# Nanobody design against a TfoX N-terminal domain-containing protein

The target is a TfoX N-terminal domain-containing protein from Rubellimicrobium mesophilum.

Target sequence: MDLAMRDRDLEQRLRADLTTRDGITETTMFGSLAFLLRGNLLACASHEGLLARLGRGNEGWALALPGVTTPMSGTRSMKGWVRLPPGLAADPALRARVLDAATAFVASLPPK

Starting nanobody, numbered sequentially along the chain: EVQLVESGGGLVQAGGSLRLSCVASGIGSNLKYMAWYRQPPGNERDWVATILNEFPFYADSVKGRFTVSRDNAKNTLYLQMNSLEPEDTATYYCWDALNRIWGQGTLVTVSS

All structures and binding outcomes here are computed predictions, and none has been measured in an assay.

## Round 1: Tyr33Leu, Phe57Tyr, Trp95Tyr

Binder Tyr33, in CDR1, lies against target Met29, Leu36 and Leu41 and hydrogen-bonds to the Leu41 backbone. Binder Phe57 (CDR2) contacts target Phe30, Ser73 and Met78, while Trp95 (CDR3) rests on target Thr28 and bonds to its backbone.

One would expect this variant to bind much more weakly than the starting design, which remains the running best. No reliable pose emerges. A hydroxyl at position 57 may suit its largely nonpolar surroundings poorly, but the three effects cannot be separated.

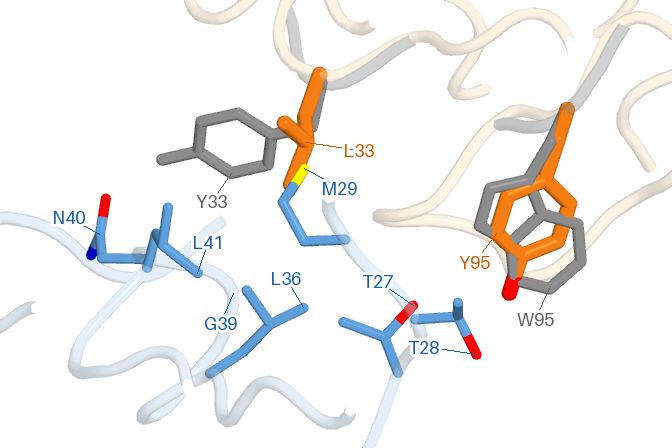
Tyr33Leu and Trp95Tyr overlaid on the earlier pose, with old side chains gray, new ones orange and target residues, including Thr28, Met29 and Leu41, blue. The close-ups each come from a single predicted structure, whose polar contacts are dashed; the description keeps to bonds found in a majority of the models.

## Round 2: Lys32Glu, Phe55Leu, Pro56Thr

Binder Lys32 (CDR1) sits against the like-charged target Lys112. In CDR2, Phe55 contacts target Ser73, Arg76 and Met78, and the Pro56 backbone hydrogen-bonds to target Ser73.

The predicted effect on binding is strongly unfavorable, and the replacements are dropped. The binder's placement is uncertain. Glutamate should relieve the charge repulsion, so losing the broad Phe55 ring is a plausible cost.

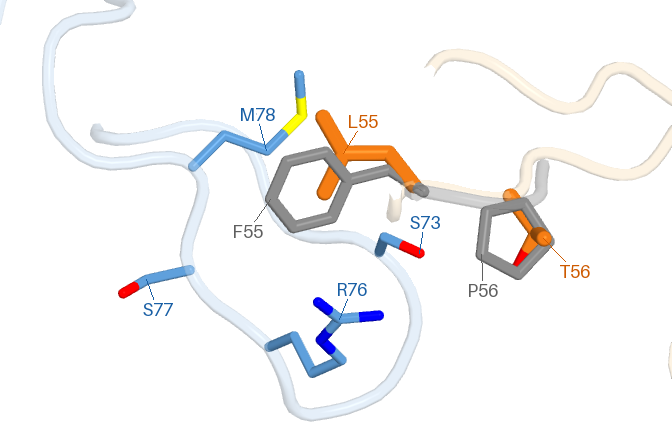
Phe55Leu and Pro56Thr overlaid on the earlier pose near target Ser73, Arg76 and Met78.

## Round 3: Tyr33Trp, Phe57Leu, Arg100Lys

Binder Tyr33 bonds to target Leu41, and Phe57 meets target Phe30, Ser73 and Met78. Arg100, in CDR3, lies along target Thr27 and hydrogen-bonds to the Glu26 backbone.

The modelled effect is highly detrimental, so the starting design stays. With no dependable pose, the cause is open. Although each replacement keeps its chemical class, shape and hydrogen-bonding geometry change.

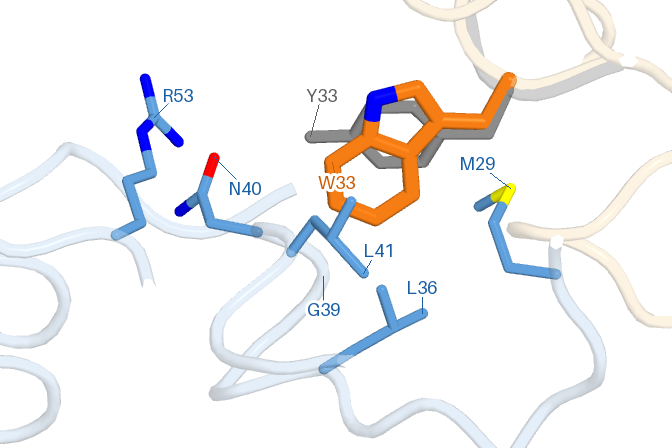
Tyr33Trp overlaid on the earlier pose near target Met29, Leu36 and Leu41.

## Round 4: Lys32Asp, Pro56Ser, Leu98Asn

Binder Lys32 faces target Lys112, Pro56 bonds through its backbone to target Ser73, and Leu98 (CDR3) touches target Gly39.

This variant is predicted to perform better than the running best, and all three replacements carry forward. Asp32 forms a salt bridge with target Lys112, Ser56 keeps the backbone bond, and Asn98 hydrogen-bonds to the target Gly39 backbone. Turning repulsion into attraction is a likely contributor, though it is not tested alone.

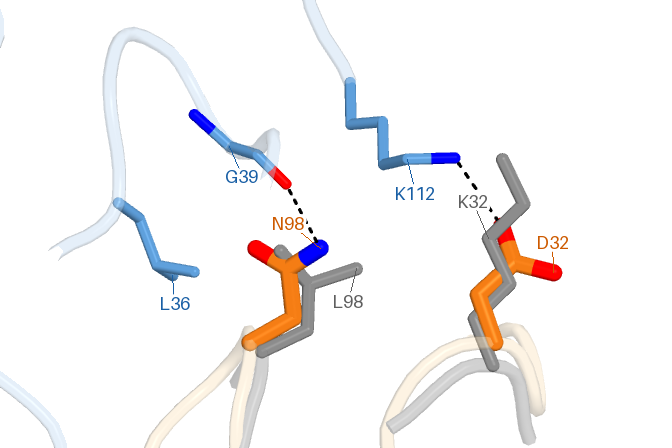
Leu98Asn and Lys32Asp with target Leu36, Gly39 and Lys112.

## Round 5: Asp32Leu, Tyr33Asn, Arg100Asn

Binder Asp32 pairs with target Lys112. Tyr33 now contacts target Leu36, Asn40, Leu41 and Lys112, still bonding to the Leu41 backbone, and Arg100 reaches target Glu26 and Thr27.

Predicted association is heavily disfavored relative to the running best, which is retained. The complex is not placed reliably. Leucine cannot form the salt bridge, and asparagine at 100 may be too short to reach the target backbone.

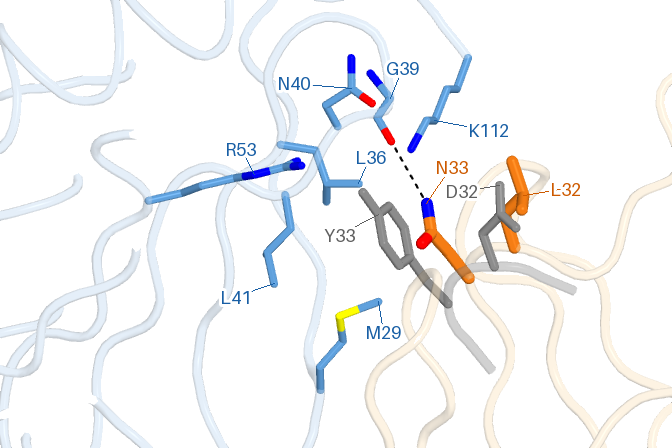
Tyr33Asn and Asp32Leu with target Leu36, Leu41 and Lys112.

## Round 6: Leu52Phe, Glu54Gln, Ala97Trp

Binder Leu52 (CDR2) sits against target Phe30, Leu41 and Trp81. The backbones of Glu54 (CDR2) and Ala97 (CDR3) hydrogen-bond to target Arg76 and Thr27, respectively.

The computed effect on binding is sharply negative, and nothing is kept. No trustworthy pose results. Tryptophan may be too bulky where the binder backbone approaches the target strand so closely.

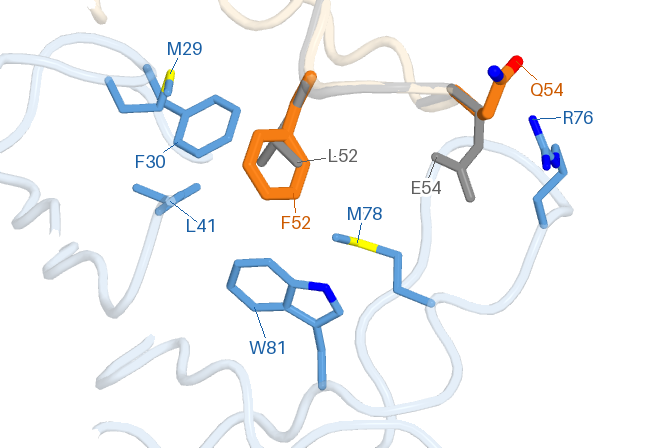
Leu52Phe and Glu54Gln overlaid on the earlier pose near target Leu41, Arg76 and Trp81.

## Round 7: Leu52Phe, Phe55Tyr, Tyr58Asp

Binder Leu52 contacts target Phe30, Leu41 and Trp81, Phe55 contacts target Ser73, Arg76 and Met78, and Tyr58 (CDR2) only grazes target Met1.

One would expect far weaker binding than for the running best, so the variant is discarded. Its pose is unresolved. Leu52Phe recurs from round 6, but its companions could account for either result.

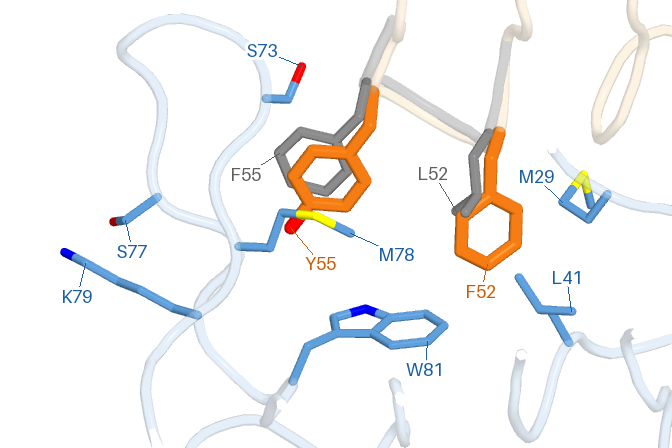
Leu52Phe and Phe55Tyr overlaid on the earlier pose near target Leu41, Met78 and Trp81.

## Round 8: Tyr33Leu, Asn98Leu

Binder Tyr33 spans target Leu36, Asn40, Leu41 and Lys112 and bonds to the Leu41 backbone. Asn98 bonds to the target Gly39 backbone.

The predicted effect is favorable, and this variant becomes the running best. Leu33 contacts target Met29 and Leu36, and the restored Leu98 contacts target Gly39 and Lys112. Elsewhere, binder Asn53 gains a hydrogen bond to target Lys112, while Trp95 loses its packing against target Thr28. Nonpolar contact and the new bond may outweigh the hydrogen bonds given up. Tyr33Leu, also present in round 1, is thus acceptable in this setting.

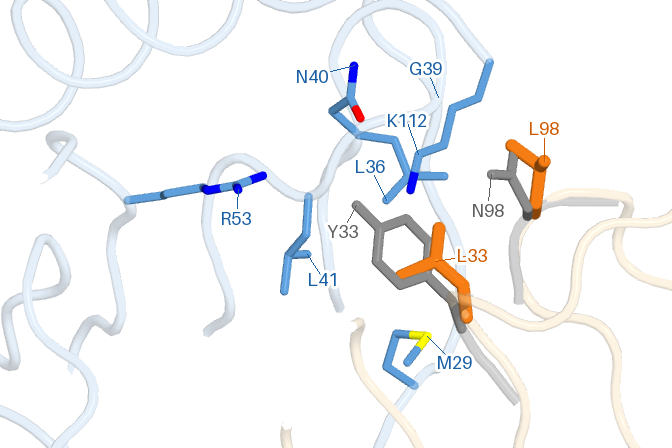
Tyr33Leu and Asn98Leu with target Met29, Leu36, Gly39 and Lys112.

## Round 9: Asn53Arg, Ser56Lys, Arg100Gly

In CDR2, binder Asn53 bonds to target Lys112 and the Ser56 backbone to target Ser73. Arg100 engages target Glu26 and Thr27.

The modelled effect on binding is severely detrimental, leaving the running best unchanged. No pose is well supported. Arginine at 53 probably repels target Lys112, and glycine removes the side chain at 100 altogether.

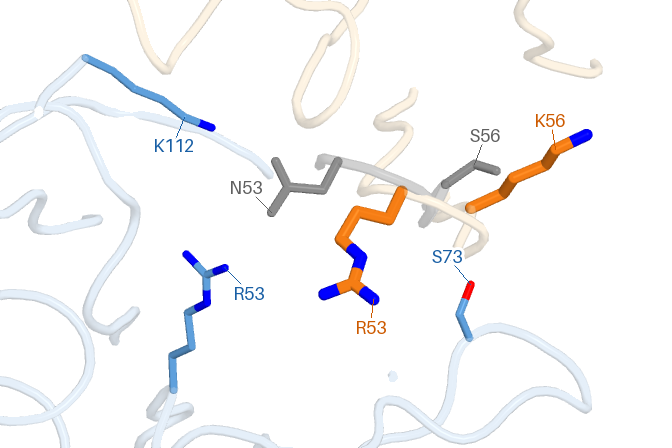
Asn53Arg and Ser56Lys with target Arg53, Ser73 and Lys112.

## Round 10: Leu33Ser, Leu52Tyr, Ser56Thr

Binder Leu33 touches target Met29 and Leu36, Leu52 now touches target Leu41 and Trp81, and Ser56 bonds through its backbone to target Ser73.

The variant is predicted to outperform the running best, and all three replacements are adopted. Ser33 only brushes target Met29, and Thr56 keeps the backbone bond. Tyr52 lies against target Met29, Leu41 and Trp81 and hydrogen-bonds to the Leu41 backbone. It thus takes over much of the original Tyr33's role, possibly in space freed by the small serine.

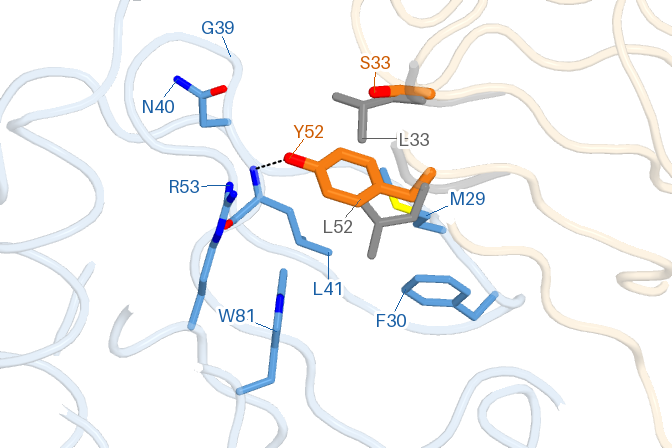
Leu52Tyr and Leu33Ser with target Met29, Leu41 and Trp81.

## Round 11: Tyr52Arg, Glu54Leu, Phe57Tyr

Binder Tyr52 occupies the target's Met29, Leu41 and Trp81 patch. Glu54 rests against target Arg76 and bonds to it through the backbone, and Phe57 meets target Phe30, Ser73 and Met78.

Computed association is strongly disfavored, so the running best stands. The pose is indeterminate. A charged arginine probably suits the nonpolar patch poorly, though the other replacements may contribute.

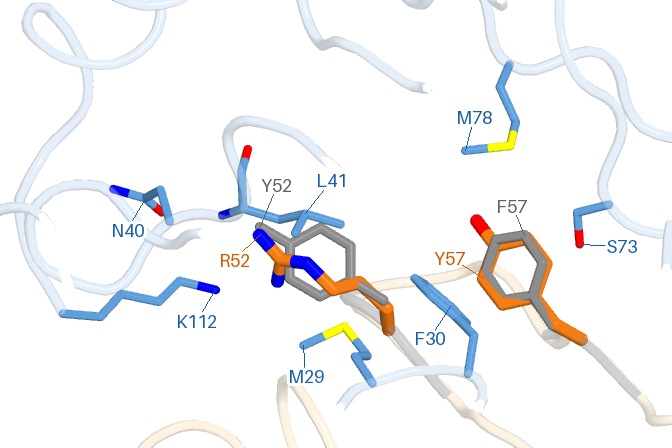
Tyr52Arg and Phe57Tyr overlaid on the earlier pose near target Phe30, Leu41 and Met78.

## Round 12: Asn53Lys, Phe55Leu

Binder Asn53 hydrogen-bonds to target Lys112, and Phe55 covers target Ser73, Arg76 and Met78.

The predicted effect is markedly negative, and neither replacement is kept. No reliable complex forms in the model. A positive charge near target Lys112 and a lost aromatic face are both plausible causes, echoing rounds 9 and 2.

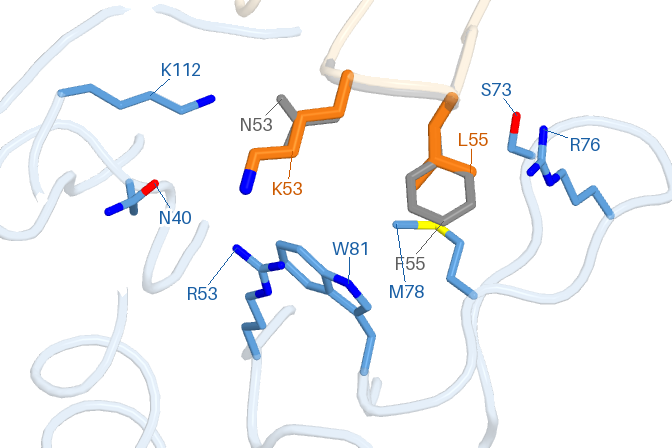
Phe55Leu and Asn53Lys overlaid on the earlier pose near target Arg76, Met78 and Lys112.

## Round 13: Phe55Ile, Phe57Gln, Tyr58Met

Binder Phe55 and Phe57 share target Ser73 and Met78, and also touch target Arg76 and Phe30, respectively. Tyr58 makes marginal contact with target Met1.

One would expect this variant to bind far more weakly than the running best, and it is set aside. The binder shifts to a different pose: Ile55 meets target Arg21, Asp100 and Thr103, Gln57 meets target Ala101 and Ala104, and Met58 has no consistent partner. The move suggests that the two rings help anchor the original site.

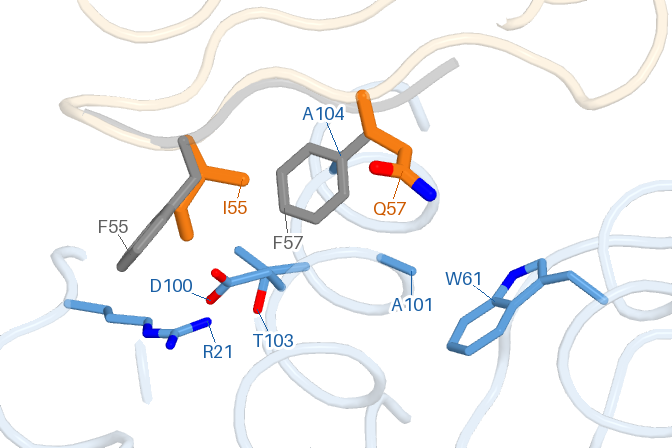
Phe55Ile and Phe57Gln, with the earlier binder overlaid on the variant's pose, near target Arg21, Asp100 and Ala104.

## Round 14: Tyr52Gln, Glu54Gln, Trp95His

Binder Tyr52 contacts target Met29, Leu41 and Trp81 and bonds to the Leu41 backbone. Glu54 engages target Arg76, and Trp95 bonds to the target Thr28 backbone.

The predicted effect is unfavorable, and the running best is retained. Gln52 still touches target Met29 and Leu41 but loses Trp81 and the hydrogen bond. Gln54 preserves the contacts with target Arg76. His95 touches target Thr28 without bonding to it, and binder Tyr37 gains contact there too. The lost bonds to the target backbone probably contribute to the decline.

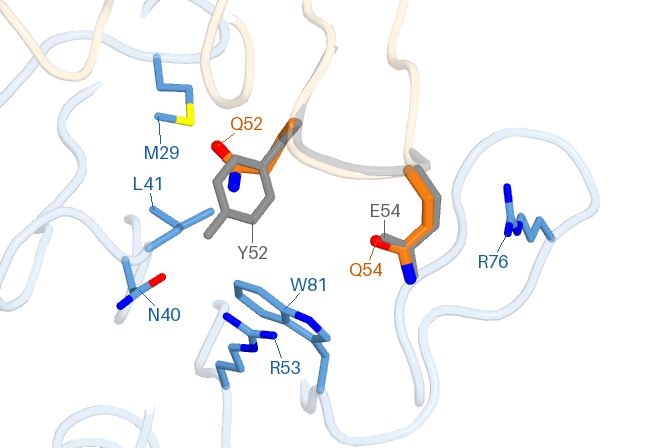
Tyr52Gln and Glu54Gln with target Leu41, Arg76 and Trp81.

## Round 15: Thr50Ile, Phe57Ile, Trp95Asn

Binder Thr50 (CDR2) and Phe57 both touch target Phe30, with Phe57 extending to target Ser73 and Met78. Trp95 bonds to the target Thr28 backbone.

The computed effect is very detrimental, and the replacements are dropped. The binder has no settled placement. Isoleucine may fit around target Phe30 less well than a flat ring, and asparagine lacks tryptophan's reach.

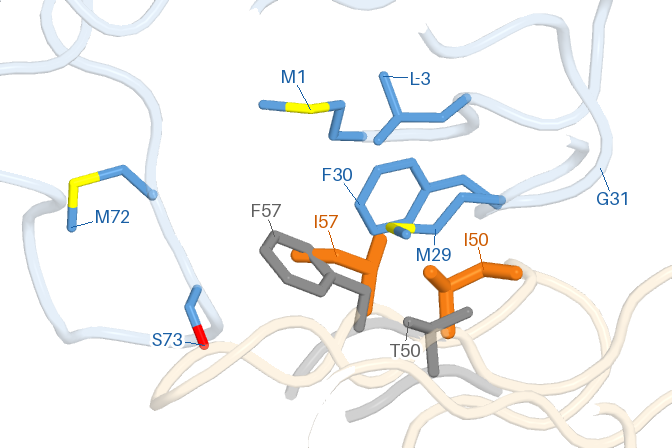
Phe57Ile and Thr50Ile overlaid on the earlier pose near target Met29, Phe30 and Ser73.

## Round 16: Asp32Gly, Tyr52His, Tyr58Arg

Binder Asp32 forms the salt bridge with target Lys112, Tyr52 bonds to the target Leu41 backbone beside Met29 and Trp81, and Tyr58 skims target Met1.

The variant is predicted to perform much worse than the running best and is not adopted. Its pose is uncertain. Glycine removes the charge pair, and histidine is probably too short to reproduce the tyrosine's bond.

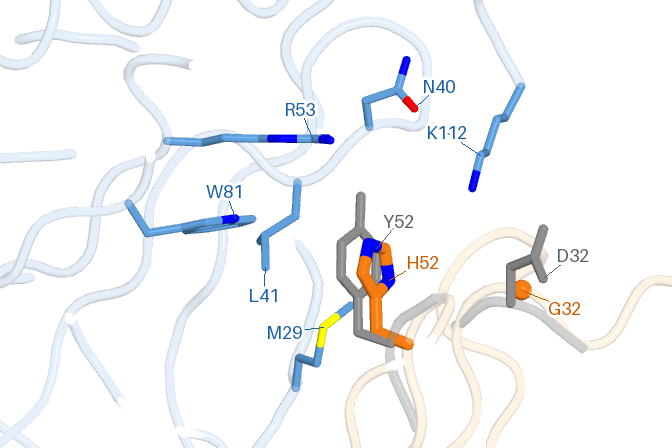
Tyr52His and Asp32Gly overlaid on the earlier pose near target Leu41, Trp81 and Lys112.

## Round 17: Ser33Arg, Phe55Leu, Thr56Leu

Binder Ser33 lightly touches target Met29, Phe55 contacts target Ser73, Arg76 and Met78, and the Thr56 backbone bonds to target Ser73.

Modelled association is greatly disfavored, so the running best holds. Arg33 touches target Met29 and hydrogen-bonds to Asn40 and the Gly39 backbone. Leu55 loses target Arg76, Leu56 keeps the backbone bond, and Trp95 regains packing on target Thr28. However, binder Asp32 and Asn53 both lose their bonds to target Lys112, and Trp47 loses target Ala4. The added positive charge may displace that lysine, at a cost the new bonds do not repay.

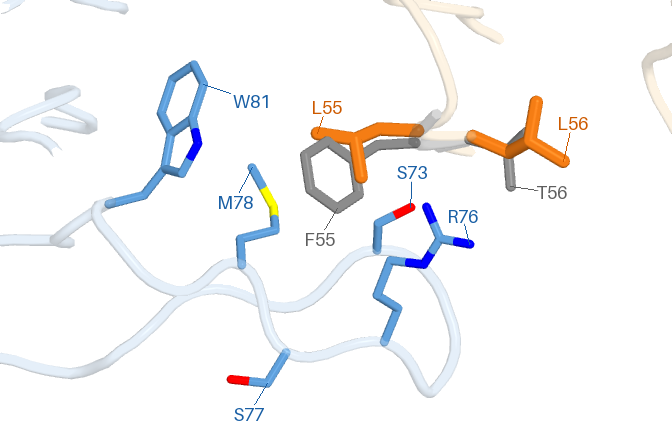
Phe55Leu and Thr56Leu with target Ser73, Arg76 and Met78.

## Round 18: Tyr52Phe, Phe55Val

Binder Tyr52 contacts target Met29, Leu41 and Trp81 and bonds to the Leu41 backbone. Phe55 lies across target Ser73, Arg76 and Met78.

The predicted effect on binding is strongly negative, and both replacements are discarded. No dependable pose emerges. Phenylalanine lacks the hydrogen-bonding hydroxyl and valine offers much less surface, so either could be responsible.

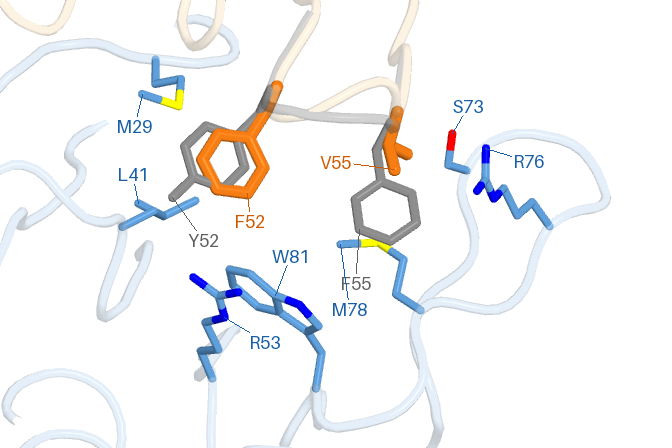
Tyr52Phe and Phe55Val overlaid on the earlier pose near target Leu41, Met78 and Trp81.

## Final design and target preferences

The best design overall comes from round 10 and differs from the start by Lys32Asp, Tyr33Ser, Leu52Tyr and Pro56Thr. It is predicted to bind far better than the starting nanobody, with a confidently modelled interface.

Final sequence: EVQLVESGGGLVQAGGSLRLSCVASGIGSNLDSMAWYRQPPGNERDWVATIYNEFTFYADSVKGRFTVSRDNAKNTLYLQMNSLEPEDTATYYCWDALNRIWGQGTLVTVSS

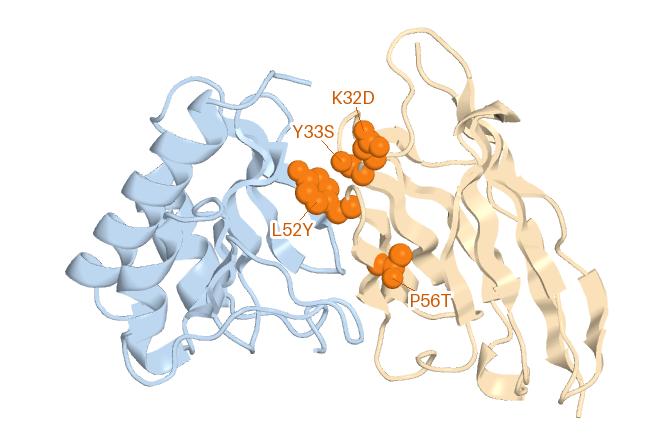
The whole final complex, with the target pale blue, the binder pale orange and side chains that differ from the start as orange spheres.

Because replacements always come in groups, preferences at single positions are inferences. The predictions favor an aromatic CDR2. Tyr52 supplies both a ring for target Met29, Leu41 and Trp81 and a hydroxyl for the Leu41 backbone, with a small serine accepted at binder position 33. Phe55 and Phe57 cover the target surface formed by Phe30, Ser73, Arg76 and Met78, and every variant altering either is predicted to fare far worse.

Near target Lys112, the predictions favor an acidic Asp32 and a neutral, polar Asn53. They also favor keeping Trp95 and Arg100, which bond to the target backbone at Thr28 and Glu26. Binder positions 54, 56 and 97 bond through their own backbones, and the favored designs carry glutamate, serine or threonine, and alanine there. Framework Tyr37 and Trp47, never varied, support the interface at target Gly31, while Thr50 meets target Phe30 and Leu98 meets target Gly39.

On these predictions, a binder should avoid positive charge at positions 32, 33 and 53, loss of the tyrosine at 52, and any exchange of the phenylalanines at 55 and 57, even for leucine or tyrosine.